Mutating a minibinder against a hemerythrin-like domain

The target was a hemerythrin-like domain-containing protein from Rubricoccus marinus.

Target sequence: MRGGMGEDMDTIHALLADHQAIERRVVDRSDGVETWTESDDPEVAARIREHVRQMDARLEDGRPIRRWDPLFAEIFEHADAITMEIEDTERGVRVVETSNDPYVVRLIQQHAHRAVSEFVDRGMDRAHEPTPLPEGY

Starting binder: LSRESRRRMAGYSRAQRRRAERAIREAEERIRHIRETAGGKSPEQVRMAILSAKFFAMFVLEENPLGAAVPDVLAL

Modelled complex:
């Protein structure tokens, strides 16, 4: 039974289609990243919150997505080293992702900057492109 | 399946490989249909429909680590 995958896929697709309605802020930390992903459209904001929790569950359960993408494959290999703290905001979600492993910190930061922010900026066109591992990784 | 995808899938069962081949074939058929029925749509509308079809096929392939065949979908 793969009902949860179908829901995750539909949420991701809807957010990619509505990427222009999404606002995002990324702040690097020495141990990870702090991000805000938000929208003035309440339906988009609700989908952002749902998506973040779907991805947290996948990370916790070891159920990867985007395995063909080098960065995502590597992130899921290190899932147990990643801590995700999620807080709803009025317009979406604030997430803090951290790790005690400095190599995993680089994966976290690469994901925030070179994957998610690019998905928000470019939508479906970017979604079909791989994400490189950090330089020197 | 491309040569590269077959190498990545060498450790998977015949059933898993057949599912990957079916997903790719179904995506190919859907994309062909989108192109054949594109009359009256802008090129951008057609392109986005093709990207959506590829997105859903890639998601099907991620199940049971069939994601090794995603590059074949992207090449459609």
């Amino acid at each position: 039974m793969r009902g949860g995958m179908g829901e995750d896929m539909d949420t991701i697709h809807a957010l990619l289609a509505d990427h222009q309605a999404i606002e995002r802020r990324v702040v690097d930390r020495s141990d990870g990243v702090e991000t805000w992903t938000e929208s003035d459209d309440p339906e988009v904001a609700a989908r952002i919150r749902e998506h973040v929790r779907q991805m947290d569950a996948r990370l916790e359960d070891g159920r990867p997505i985007r395995r063909w993408d080098p960065l995502f494959a590597e992130i899921f290999e290190h899932a147990d080293a990643i801590t995700m703290e999620i807080e709803d905001t009025e317009r979406g979600v604030r997430v803090v992702e951290t790790s005690n492993d400095p190599y995993v910190v680089r994966l976290i930061q690469q994901h925030a900057h070179r994957a998610v922010s690019e998905f928000v900026d470019r939508g479906m066109d970017r979604a079909h492109e791989p994400t490189p591992l950090p330089e020197g990784y | 399946l491309s040569r590269e995808s077959r190498r990545r899938m060498a450790g998977y069962s015949r059933a898993q490989r057949r599912r990957a081949e079916r997903a790719i074939r179904e995506a190919e058929e859907r994309i062909r249909h989108i192109r054949e029925t594109a009359g009256g749509k802008s090129p951008e509308q057609v392109r986005m429909a093709i990207l959506s079809a590829k997105f859903f096929a890639m998601f099907v392939l991620e199940e049971n680590p069939l994601g090794a065949a995603v590059p074949d979908v992207l090449a459609l």

All structures and binding outcomes here were computed, not measured.

Candidate 1. With R to A at position 47, L to F at 51, F to L at 55 and L to Q at 74, the binder's predicted hold was far weaker than that of the starting design, the initial template. Binder R47 had formed a salt bridge with target D125, while L51, F55 and L74 had supplied nonpolar contacts. The variant could not be placed reliably, and no single mutation could be blamed.

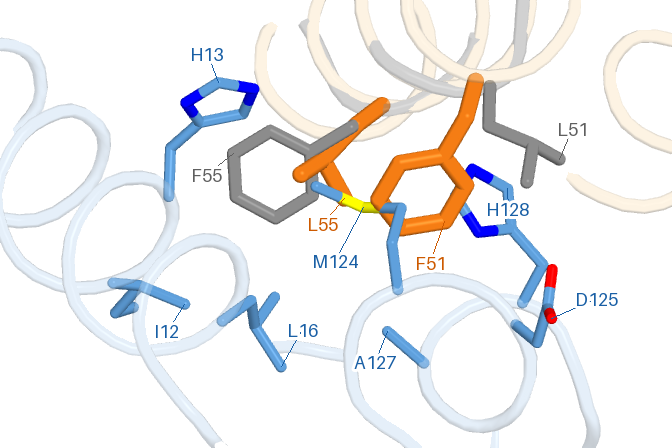
Mutations at 51 and 55 overlaid on the template pose near target M124 and H128, with old side chains gray, new ones orange and target residues blue. Each close-up shows one of several predicted models, with close polar atoms joined by dashes; a bond that most other predictions lack is treated as absent in the text.

Candidate 2. Introduced into the template, M to Q at position 48 produced essentially no change in predicted binding. Methionine had rested against target M124, whereas glutamine only grazed M124 and D125, suggesting that this nonpolar contact was dispensable. The template stayed.

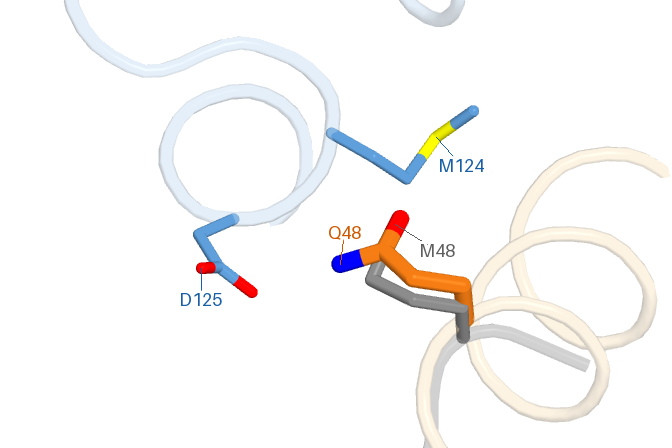
M to Q at position 48, beside target M124 and D125.

Candidate 3. The variant with R to E at position 19, S to T at 52, and F to L at both 55 and 56 was predicted to bind less tightly. Binder R19 had made no lasting contact, S52 had hydrogen-bonded to target H13, and both phenylalanines had covered target M9 and H13. Smaller leucines may have filled that surface poorly, but the new arrangement was uncertain.

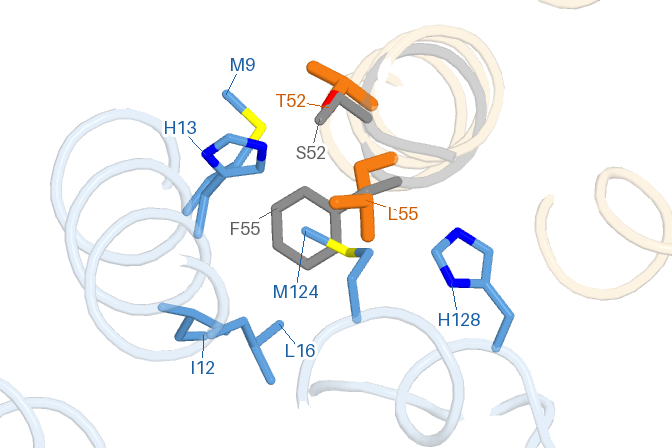
Mutations at 52 and 55 overlaid on the template pose near target I12 and H13.

Candidate 4. The form with W replacing F at position 55 gripped far less tightly in the prediction. F55, on the binder's third helix, had nestled among target M9, I12, H13, L16 and M124. No dependable complex emerged, perhaps because the larger ring did not fit a site that suited phenylalanine.

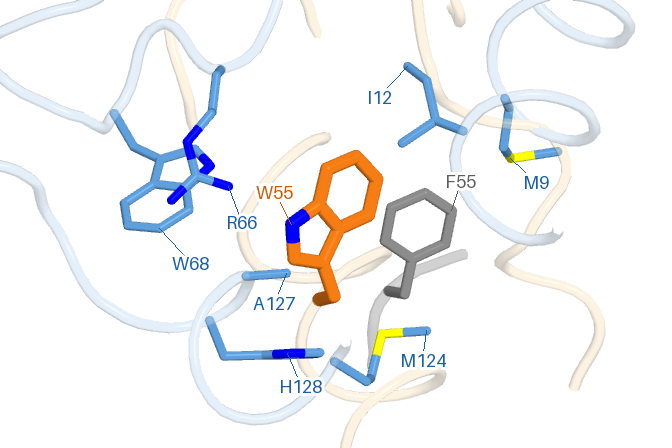
F to W at position 55, overlaid on the template pose near target I12 and M124.

Candidate 5. With P to I at position 65, the modelled hold loosened greatly. This binder loop residue had leaned on target R67. The variant's placement was uncertain, but a bulky, branched side chain may have disturbed the turn.

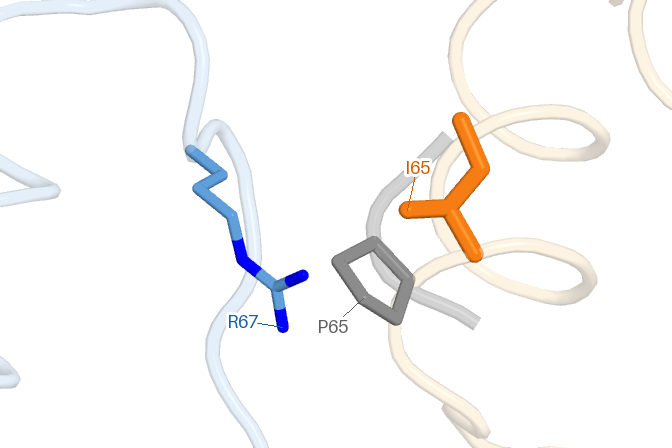
P to I at position 65, overlaid on the template pose beside target R67.

Candidate 6. The complex bearing L to S at position 51 was predicted to be probably looser than the template's. Leucine had lain against target M124 and H128, with its backbone hydrogen-bonded to H128. Small, polar serine would offer less nonpolar cover, though its contacts could not be established.

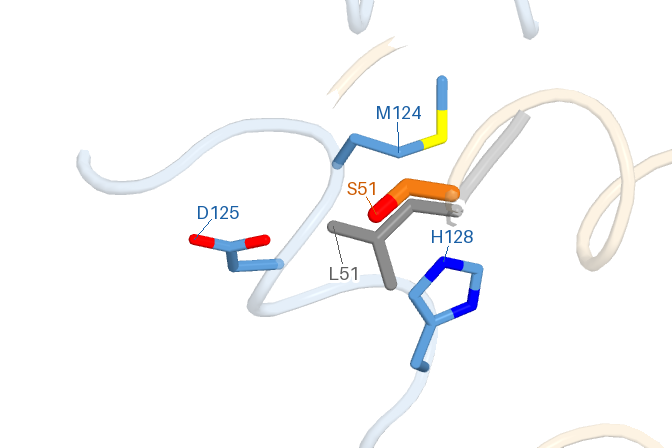
L to S at position 51, near target M124, D125 and H128.

Candidate 7. With R to L at position 47, the predicted hold was far weaker, and no trustworthy arrangement was found. Leucine could not replace arginine's salt bridge to target D125. Because this mutation came alone, it suggested that the charge pair mattered.

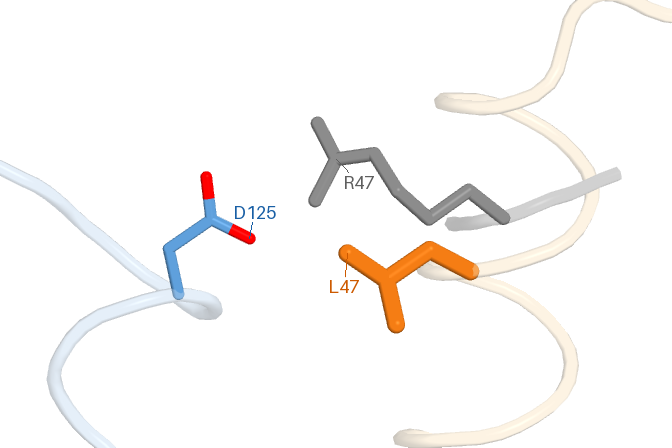
R to L at position 47, overlaid on the template pose beside target D125.

Candidate 8. Together, F to L at position 56, E to Q at 62, E to Y at 63 and V to I at 70 produced a large loss in predicted binding. Binder E62 had hydrogen-bonded to the backbone of target R66, E63 had paired with target R2, and V70 had touched target W68. Removing both negative charges near arginines was a plausible cause, but the new contacts were unresolved.

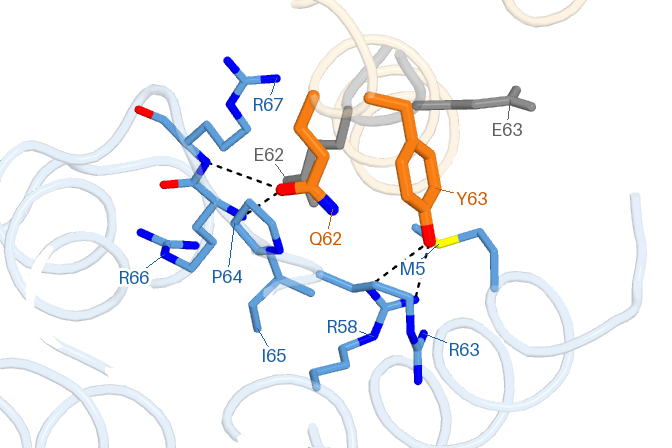
Mutations at 62 and 63, near target M5, R58 and R66.

Candidate 9. The variant with R to K at position 47, F to Y at 59, E to R at 62 and N to A at 64 was predicted to bind far less tightly. Binder F59 had contacted target M5, M9 and I12. A hydroxyl on that patch, or a positive charge beside target R66, could have been costly; with no reliable placement, neither idea could be checked.

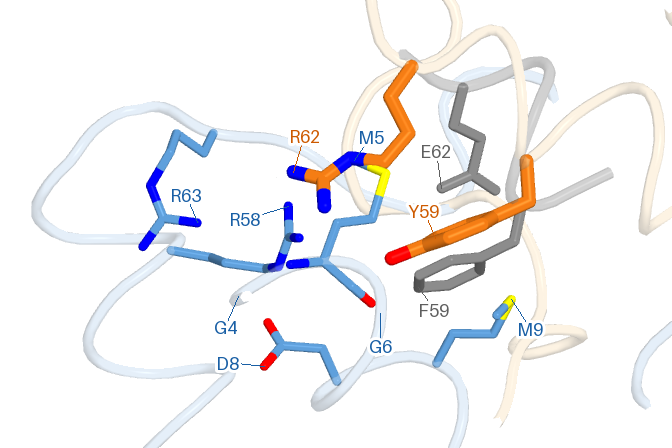
Mutations at 59 and 62 overlaid on the template pose near target M5, M9 and R58.

Candidate 10. The form carrying R to E at position 47, L to E at 51, S to E at 52 and M to I at 58 had a much weaker computed grip. Binder M58 had touched target W68 and H128. The complex was ill-defined, but glutamates at 47 and 51 may have been repelled by target D125.

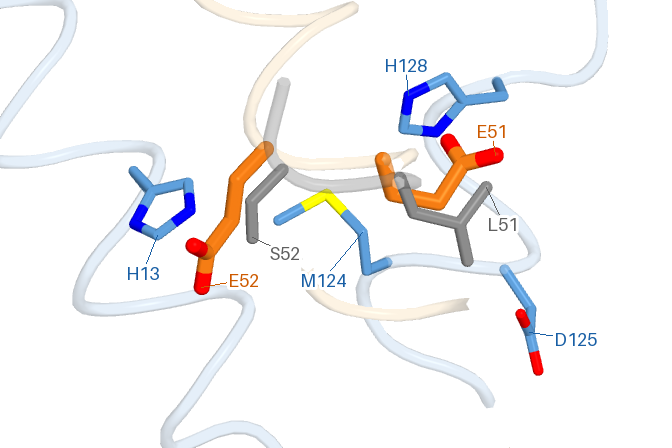
Mutations at 51 and 52 overlaid on the template pose near target H13, D125 and H128.

Candidate 11. With L to M at position 1, M to Q at 48, E to D at 62 and G to H at 67, the predicted hold tightened greatly, making this the new template. Binder D62 hydrogen-bonded to the backbone of both target R66 and R67, and binder H67 lay against R67, where glycine had only brushed target W68. Binder F59 also reached target I65, while E63 left target M5. Position 1 made no lasting contact, and Q48 alone had been neutral, pointing to 62 and 67 without isolating either.

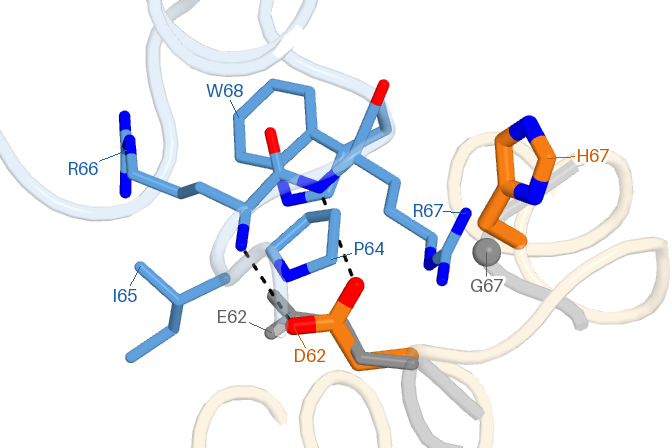
Mutations at 62 and 67, beside the target loop from P64 to W68.

Candidate 12. The complex bearing F to M at position 56 was predicted to be tighter, and became the template. Methionine kept phenylalanine's contacts with target M9 and H13. Binder E63 regained target M5 and formed a salt bridge with target R58, while D62 lost target I65. The flexible side chain may have let the helix settle differently.

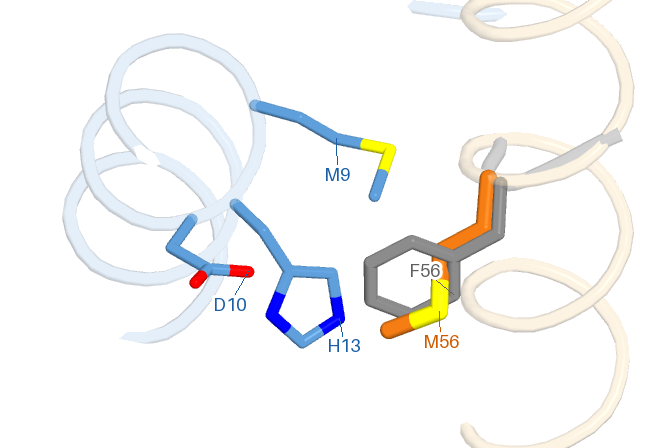
F to M at position 56, near target M9, D10 and H13.

Candidate 13. With F to E at position 59, the predicted hold was weaker. Phenylalanine had spanned target M5, D8, M9 and I65; glutamate kept only M9, and neighbouring binder contacts rearranged. A carboxylate presumably suited this largely nonpolar patch poorly, especially near acidic D8.

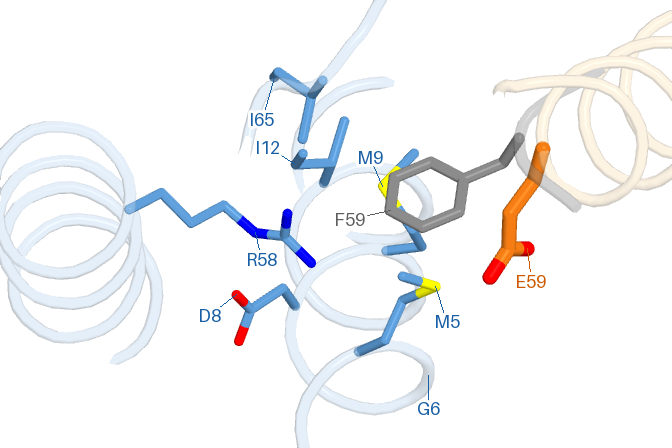
F to E at position 59, near target M5, D8, M9 and I65.

Candidate 14. Introduced into the template, E to M at position 63 produced a large loss in predicted binding. Methionine still touched target M5 and R58 but could not form the salt bridge with R58, suggesting that charge mattered more than contact here. Binder L51 also lost target D125, and binder M58 lost target H128.

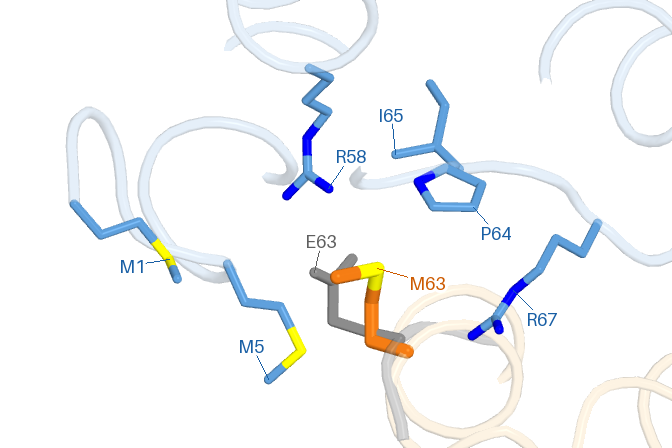
E to M at position 63, near target M5 and R58.

Candidate 15. The variant with L to I at position 51, D to Y at 62, P to K at 65 and V to T at 70 was predicted to bind far less tightly. Binder D62 had hydrogen-bonded along the backbone of target R66, R67 and W68, which tyrosine was unlikely to reproduce. The variant lacked a credible placement, and any of the mutations could have contributed.

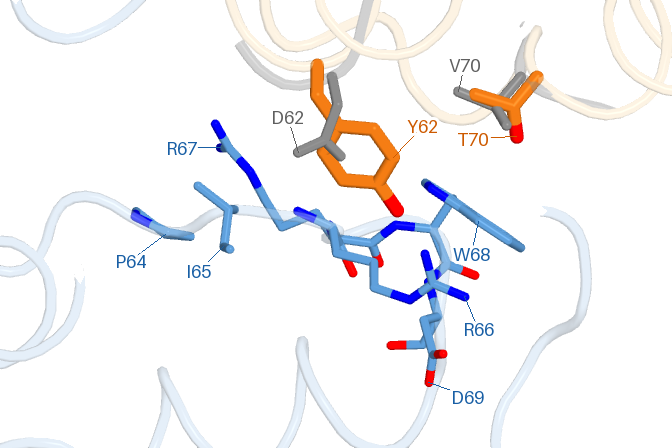
Mutations at 62 and 70 overlaid on the template pose near target R66, R67 and W68.

Candidate 16. The form with P changed to G at position 65 gripped more tightly in the prediction and became the template. Proline had by then only skimmed target R67, and glycine made no lasting contact, so contacts did not explain the gain. Given the isoleucine result, this loop may have favored flexibility and little bulk.

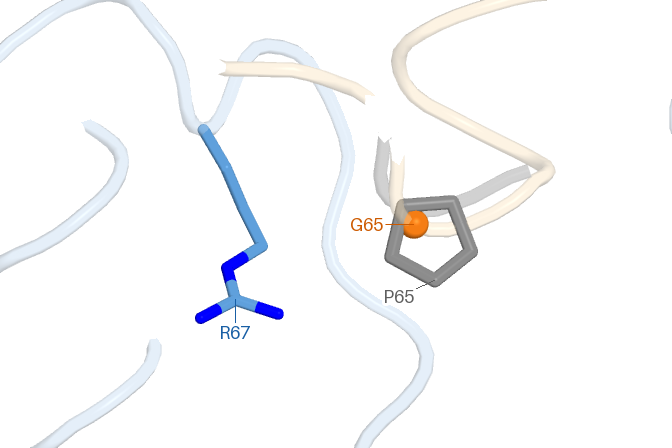
P to G at position 65, beside target R67.

Candidate 16 was the best design overall, predicted to bind far better than the start. It carried forward M1, Q48, M56, D62, G65 and H67.

Final binder: MSRESRRRMAGYSRAQRRRAERAIREAEERIRHIRETAGGKSPEQVRQAILSAKFMAMFVLDENGLHAAVPDVLAL

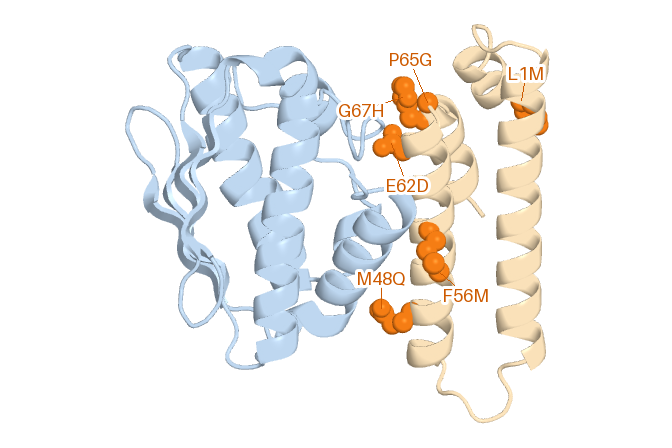
The final complex, with the target pale blue, the binder pale orange and mutated side chains as orange spheres.

The predictions favored a nonpolar face on the binder's third helix: L51 against target M124 and H128, F55 among target I12, H13, L16 and M124, M56 on target M9, and F59 across target M5, M9 and I65. Around it, they favored binder R47 paired with target D125, E63 with target R58, and S52 hydrogen-bonded to target H13. At the target's R66 to W68 loop, the preferred design combined an acidic D62 for backbone hydrogen bonds with H67, M58, V70 and L74 for packing, and flexible G65 in the binder's own turn. Position 48 tolerated a polar residue. The predictions argued against removing either salt bridge, enlarging F55, placing an acid at 59 or bulk at 65, and probably against a small polar residue at 51.